Redesigning a minibinder against GDP-mannose pyrophosphatase

A surface that mixes hydrophobic side chains, charged groups and exposed backbone poses a chemical problem. A binder can gain by covering the nonpolar parts, but it pays for each polar group that it pulls away from water and leaves without a partner. This site on GDP-mannose pyrophosphatase presented such a mixture, spread over strands, helices and a glycine-rich loop. The binder was a helical protein of 70 residues.

Target sequence: MSDIITHYRGRYLSLLEKDGWEFASRSNATGVVVLIPVTDAGEILLVQQYRKPVAATVIELPAGLVGDHANSGESILDAARRELEEETGYAATRMDVLMVCPSSAGMSDEVIHFVLATGLTRIGPGGGDSSESIAVLPVPLSQVDGWLAERQAAGQPMDPKIYAALYWLQKSGNHVLC

Starting binder sequence: MTRDEREKQEDLEYLEKVAEEMQFPDTRQVLLDNVEILRRSKRPASEIREAVEVVIDWARWREEAQAAAQ

Predicted starting complex, target first:
């Protein structure tokens, strides 16, 4: 029988151990959604926000926690829709889970659901809540590789999930869904 | 007004000024959306400044890219 030891239980993160391996676990969430939002004009909606653990502004995909509203019974796609609207100000008519993968398997039990969001309509300014400062950056897919490369070379931190998403979009070719 | 509030106000006024300089309406709208977002934010002025710098850099890039595409 594999026992889990709790070394520390925080408000948002816990330090657990299983079979001699220490890892982080979220105290108040059952998963993570990462949005791949593509407009009809062929732009991907990236975001930027300050990330305290790395003390820097990072370019990322819109993302959020699943089930941090535990009394709602929220599904993956419900969470994806909510996070997309809150962070970018766009609503999507179609959402498809493209892949489910670990976030950082050596450090945490976090699982990420990548969700392609299409049929986008602007319904507000986005930017998250007042405890956040999320800027939304629409970037044409035809130019995104160059845009990212130039800013990465200048020292702008980039979240690696952007590149995973671009790989899947590119691999799909004219089929944005698998 | 605190120093933090003054710095934030100055950065947002600058962002608004840059938005007025944009030739393409969609770029201008992104900048104006960000003024609204950052004005209501409770984050420190230093983080607001970083966000302003990133979005201005994006806007200038996009304007050049759109102009080159004709």
């Amino acid at each position: 029988m594999s026992d889990i030891i709790t070394h520390y239980r925080g408000r948002y993160l816990s330090l657990l151990e299983k079979d001699g391996w220490e890892f982080a676990s979220r105290s108040n969430a059952t998963g993570v959604v990462v949005l791949i939002p593509v407009t009809d004009a062929g732009e991907i909606l990236l975001v930027q926000q300050y990330r305290k653990p790395v003390a820097a502004t990072v370019i990322e995909l819109p993302a959020g926690l699943v089930g941090d509203h535990a009394n709602s019974g929220e599904s993956i796609l419900d969470a994806a829709r909510r996070e997309l609207e809150e962070e970018t100000g766009y609503a999507a008519t179609r959402m498809d889970v493209l892949m489910v993968c670990p976030s950082s398997a050596g450090m945490s039990d976090e699982v990420i659901h990548f969700v392609l969001a299409t049929g986008l309509t602007r319904i507000g300014p986005g930017g998250g809540d007042s405890s956040e400062s999320i800027a939304v950056l629409p970037v044409p897919l035809s130019q995104v590789d160059g845009w990212l490369a130039e800013r990465q070379a200048a020292g702008q931190p980039m979240d690696p999930k952007i590149y995973a998403a671009l790989y899947w979009l590119q691999k799909s070719g004219n089929h944005v869904l698998c | 007004m605190t120093r933090d509030e003054r710095e934030k106000q100055e950065d947002l006024e600058y962002l608004e000024k840059v938005a007025e300089e944009m030739q393409f309406p969609d770029t201008r709208q992104v900048l104006l959306d960000n003024v609204e977002i950052l004005r209501r934010s409770k984050r420190p002025a230093s983080e607001i400044r970083e966000a302003v710098e990133v979005v201005i850099d994006w806007a200038r890039w996009r304007e050049e890219a759109q102009a080159a595409a004709q």

All structures and outcomes here were computed rather than measured, with the effect of each change deduced from a modelled complex.

In the starting model, the binder's second helix and the loop after it ran along the target from R122 to P138. Its third helix stretched from target Y50 and Q48 to a largely hydrophobic patch around target L137, P140 and W147. Each mutant was built on and compared with the baseline, meaning the best design so far, which at first was the starting sequence. Changes always refer to binder residues.

The first mutant, D57E/W61T, was predicted to impair binding severely. On the binder's third helix, D57 had formed a salt bridge with target R151, while W61 had rested against target V139, P140, Q143 and W147. The mutant could not be placed reliably on the target, so its contacts were unknown. Glutamate keeps the charge whereas threonine gives up a broad ring, making W61T the likelier cause, although this pair could not separate the two.

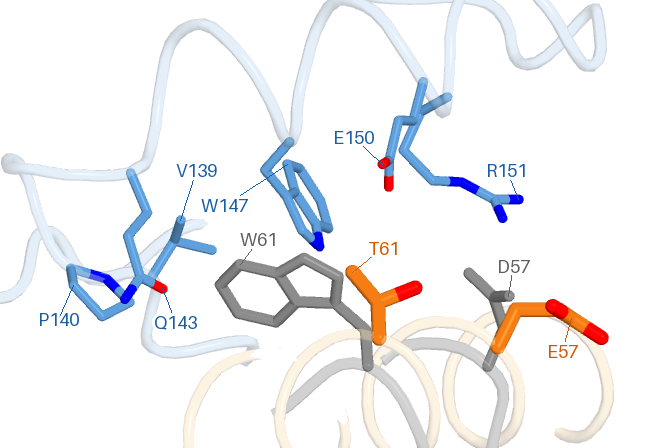
D57E/W61T near target V139, P140, W147 and R151, with old side chains in gray, new ones in orange and target residues in blue. Here and below, any dashes link polar atoms that lie close in one sampled model; the text goes by what most predictions agree on, which may be fewer bonds.

With W61V alone, predicted affinity again fell steeply, and no dependable binding arrangement emerged. Replacing the tryptophan was therefore damaging in itself. Valine is hydrophobic, but it is short and branched, and it probably could not span the target surface from V139 to W147 as the indole ring had.

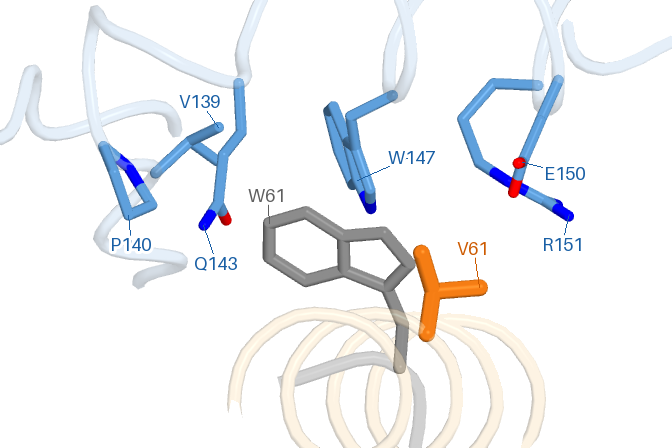
W61V beside target V139, P140, Q143 and W147.

I37E/R40K, in the second helix, underperformed in silico. Binder I37 had lain across target P125, G126 and G127, whereas glutamate touched only G127. Binder R40 had hydrogen bonded to the backbone of target G126 and G128, and lysine found no lasting contact. Glycine leaves the backbone accessible, which may suit both a nonpolar side chain lying over it and the branched array of donors on arginine. Either loss could have mattered.

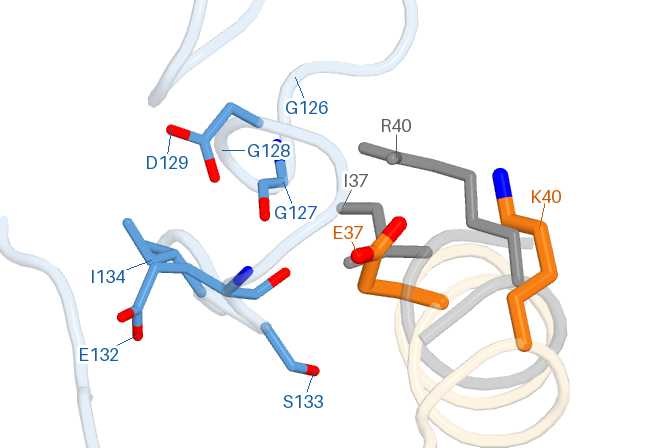
I37E/R40K along the target loop containing G126, G127 and G128.

The predicted effect of D33I/S41Q was negative. In the binder's loop, glutamine kept serine's hydrogen bond to the backbone of target E132 and also reached the backbone of G127 and I134. In the second helix, isoleucine merely leaned against target R122, where aspartate had made a salt bridge. Several neighboring contacts shifted too. The lost charge pair may have outweighed the new hydrogen bonds, which often just replace bonds to water.

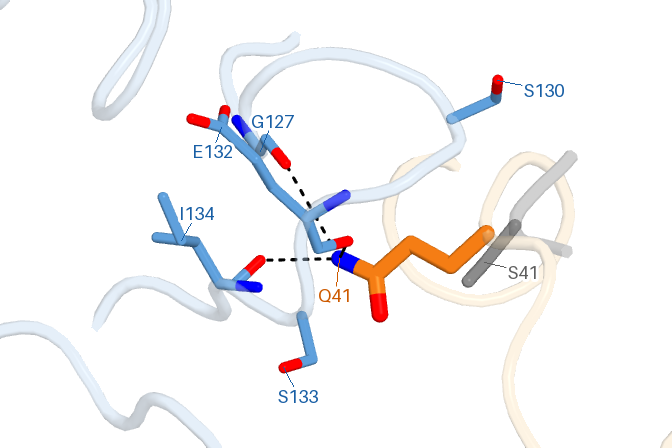
S41Q with target G127, E132, S133 and I134.

R62L was expected to hurt binding badly. Binder R62, on the third helix, had formed a salt bridge with target E43, and leucine settled against target P140 instead. Since this change came alone, it suggested that nonpolar contact at this position was a poor substitute for a polar partner to the target's carboxylate.

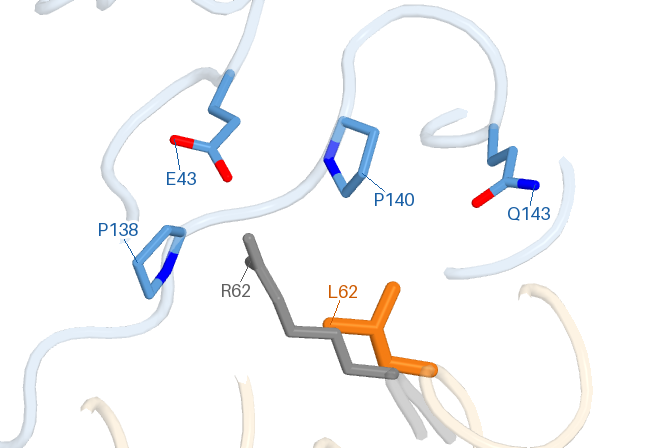
R62L near target E43, P138 and P140.

E7R left predicted affinity essentially unchanged, and it was not kept. Position 7 lay on the binder's first helix, where neither glutamate nor arginine made a persistent contact with the target. That presumably explained why even a reversal of charge was tolerated.

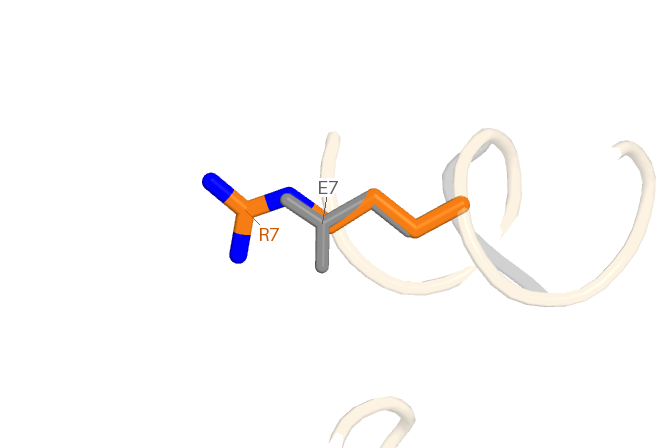
E7R, with no target residue near enough to be drawn.

For R62G/A65I, the predicted effect was strongly negative. Binder A65 had only grazed target Q143, while R62 had supplied the salt bridge to target E43. The modelled complex was too uncertain for new contacts to be read. Glycine removed the charged side chain and may also have loosened the helix, but a contribution from the bulkier isoleucine could not be excluded.

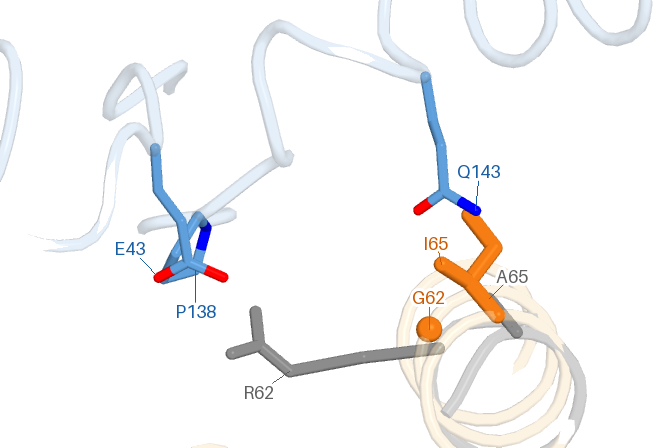
R62G/A65I laid onto the earlier design's pose, with target E43, P138 and Q143.

W61R underperformed by a wide margin in silico and yielded no trustworthy placement on the target. Arginine is long and can stack on aromatic rings, yet it is also flexible and charged. Together with the valine result, this implied that the patch around target P140 and W147 favored a broad, flat ring over either length or hydrophobicity alone.

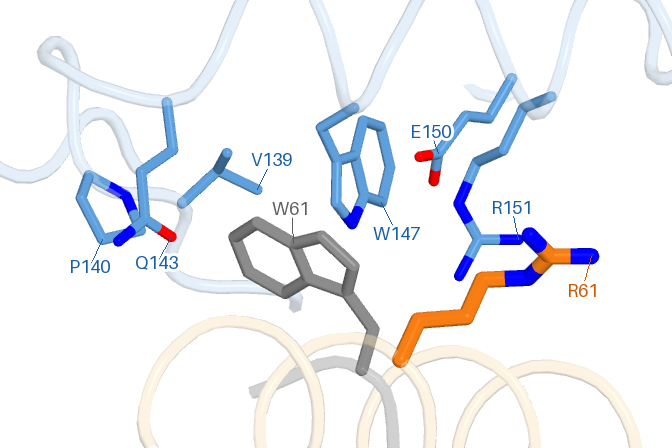
W61R beside target V139, P140, W147 and R151.

L38F was predicted to improve binding and became the new baseline. On the second helix, leucine had touched target S133, and phenylalanine kept that contact while extending to target A135. A hydrogen bond also appeared between the backbone of binder A51 and target Q48. The small side chains of serine and alanine plausibly left room that the larger ring could fill.

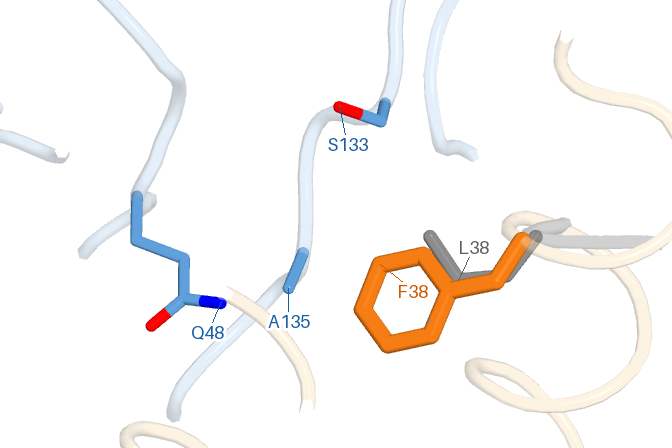
L38F with target Q48, S133 and A135.

Predicted affinity rose with A51G/Y-for-W at position 58, written A51G/W58Y, and both changes joined L38F in the baseline. Tyrosine did what tryptophan had done on the third helix, lying against target L137, P138 and W147 and hydrogen bonding to the backbone of P138. Glycine preserved the backbone bond to target Q48. Elsewhere, binder R62 gained a hydrogen bond to the backbone of target P138, and binder V55 lost touch with target L137. These small differences did not clearly explain the gain or assign it to either change.

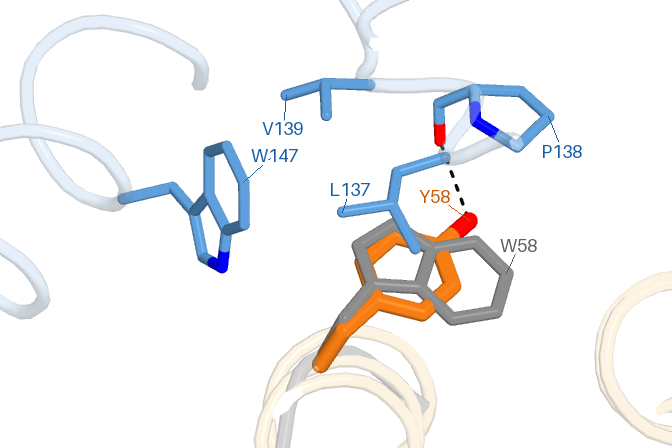
W58Y among target L137, P138, V139 and W147.

N34Y/E36L, on the second helix, made predicted affinity fall sharply. Tyrosine retained asparagine's contact with target A135 and its hydrogen bond to the backbone of V136, and it added packing against V136 and L137. Leucine sat on target P125, as glutamate had. Binder V30 came away from target P138, while the third helix picked up contacts with target K52 and R151. The bulky tyrosine may have shifted the binder, but the contacts did not account for so large a drop.

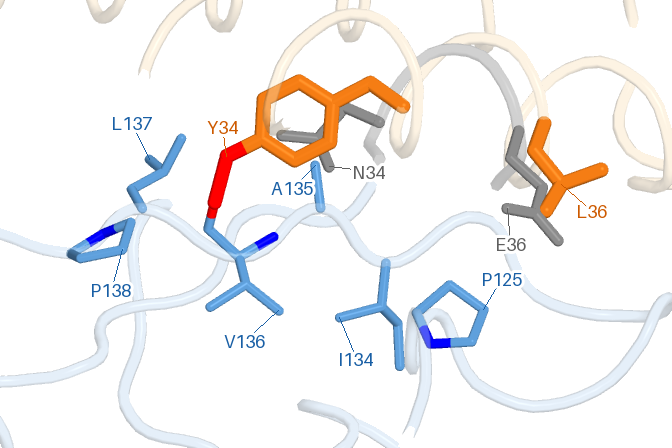
N34Y/E36L near target P125, A135, V136 and L137.

The loop mutant S41Q/K42Q was expected to hurt. Binder position 42 held target S130 as before, including a bond between the two backbones that needs no particular side chain. At position 41, glutamine traded serine's hydrogen bond to the backbone of target E132 for one to I134, and binder I37 lost contact with target S133. Both mutants containing S41Q had now underperformed, hinting that a small residue fitted here better, though the change was never made alone.

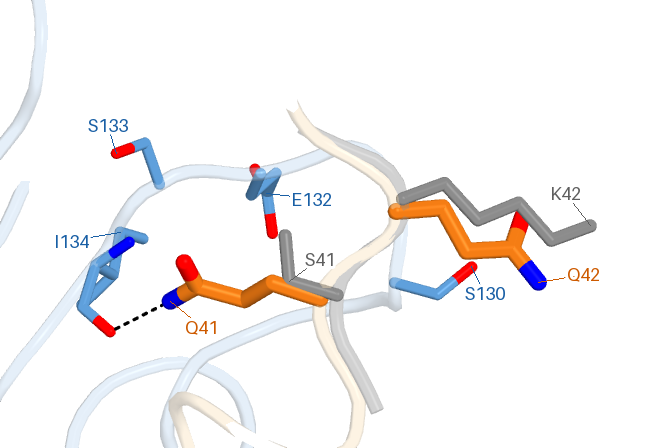
S41Q/K42Q with target S130, E132, S133 and I134.

D33I/R40M was predicted to impair binding greatly. Isoleucine stayed against target R122 and P125 but could not form aspartate's salt bridge. Methionine only brushed target P125 and S130, giving up arginine's hydrogen bonds to the backbone of G126 and G128. This stretch of the target appeared to favor polar partners, although the cost could not be divided between the changes.

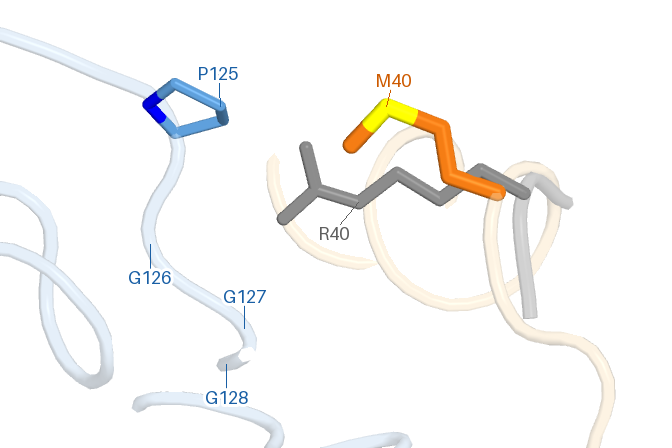
R40M beside target P125, G126, G127 and G128.

With R40K/Y58F, predicted affinity fell. Lysine again lost the hydrogen bonds to the target's glycine-rich loop, suggesting that positive charge alone did not reproduce arginine's role. Phenylalanine remained on the hydrophobic patch and also touched target V139, but without a hydroxyl it lost the bond to the backbone of target P138. Each seemingly conservative change thus removed hydrogen bonding, and either could have been responsible.

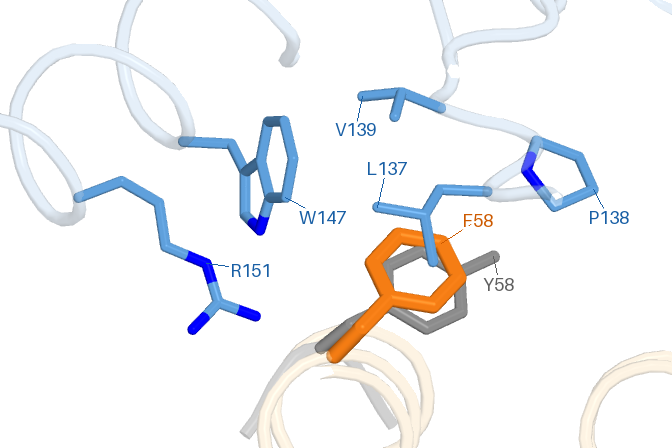
Y58F among target L137, P138, V139 and W147.

E47P had a large negative predicted effect. Proline lay against target Y50 just as glutamate had, and the only contact lost was between binder R43 and target S131. A likelier explanation lay in the binder's own backbone. Proline lacks an amide hydrogen and restricts the chain's geometry, so it may have distorted the early part of the third helix and the adjoining loop.

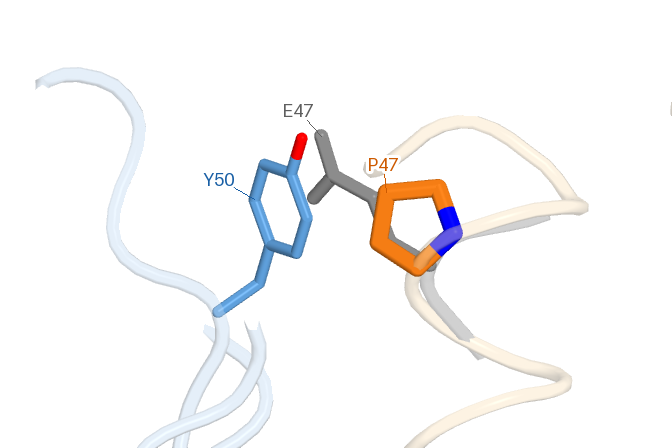
E47P next to target Y50.

E36F/I37W underperformed the baseline in silico. Phenylalanine kept the contact with target P125. Tryptophan covered target P125 through G127 as isoleucine had, hydrogen bonded to the backbone there, and reached A135 and V136. However, binder N34 lost its bond to the backbone of target V136, and binder S41 no longer packed against target S133. The large rings may have won their contacts by displacing their neighbors.

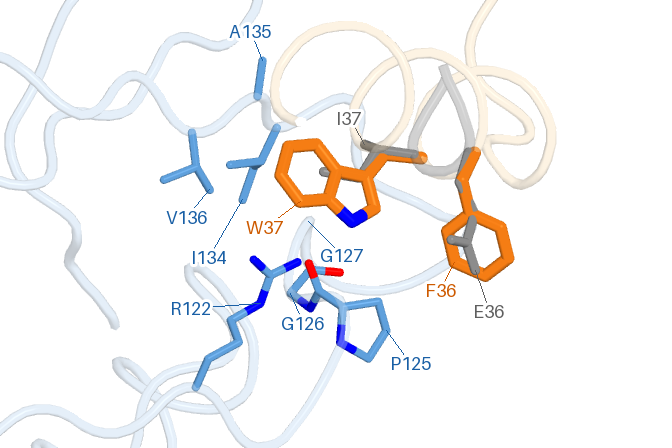
E36F/I37W near target P125, G126, G127, A135 and V136.

A59G/R62Y was expected to help, and both changes were carried forward. Binder position 59 had no stable target contact before or after. At position 62, arginine's salt bridge to target E43 and its bond to the backbone of P138 were lost, but tyrosine hydrogen bonded to E43 and packed against both E43 and P140. Leucine had also reached P140 while offering E43 no polar group, so a partner for the carboxylate seemed to matter more than a positive charge. The glycine's share in the gain remained unknown.

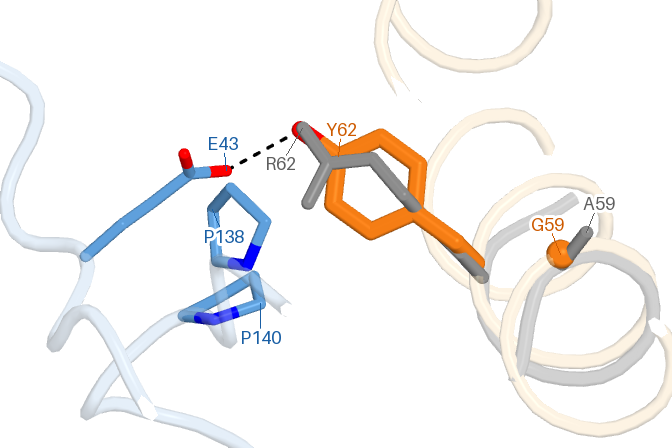
A59G/R62Y with target E43, P138 and P140.

The best design overall was L38F/A51G/W58Y/A59G/R62Y. Its predicted affinity was far above that of the starting binder, and its interface was modelled with confidence.

Final binder sequence: MTRDEREKQEDLEYLEKVAEEMQFPDTRQVLLDNVEIFRRSKRPASEIREGVEVVIDYGRWYEEAQAAAQ

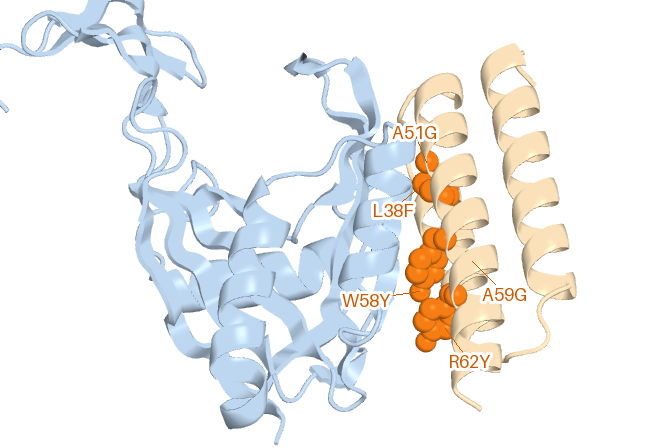
The whole final complex, with the target in pale blue, the binder in pale orange and side chains that differ from the start as orange spheres.

Taken together, the predictions favored an aromatic face on the binder's third helix. This meant tryptophan at 61 over target V139, P140 and W147, a ring at 58 able to donate a hydrogen bond to the backbone of target P138, and a polar partner at 62 for target E43. Tyrosine filled the latter two roles in the best design, though each arrived alongside a glycine. On the second helix, phenylalanine was preferred to leucine at 38, near target A135. Paired changes gave less direct support for keeping binder D33 opposite target R122, binder I37 and R40 against the glycine-rich loop, and the compact polar binder residues N34 and S41 beside the target's backbone.

The predictions argued against small or charged replacements at binder position 61, side chains without a polar group at 62, proline at 47, and the bulkier pairs tried across 34, 36 and 37. Extra contact alone was an unreliable guide, and the favored designs added packing while still providing partners for the target's charged groups and exposed backbone.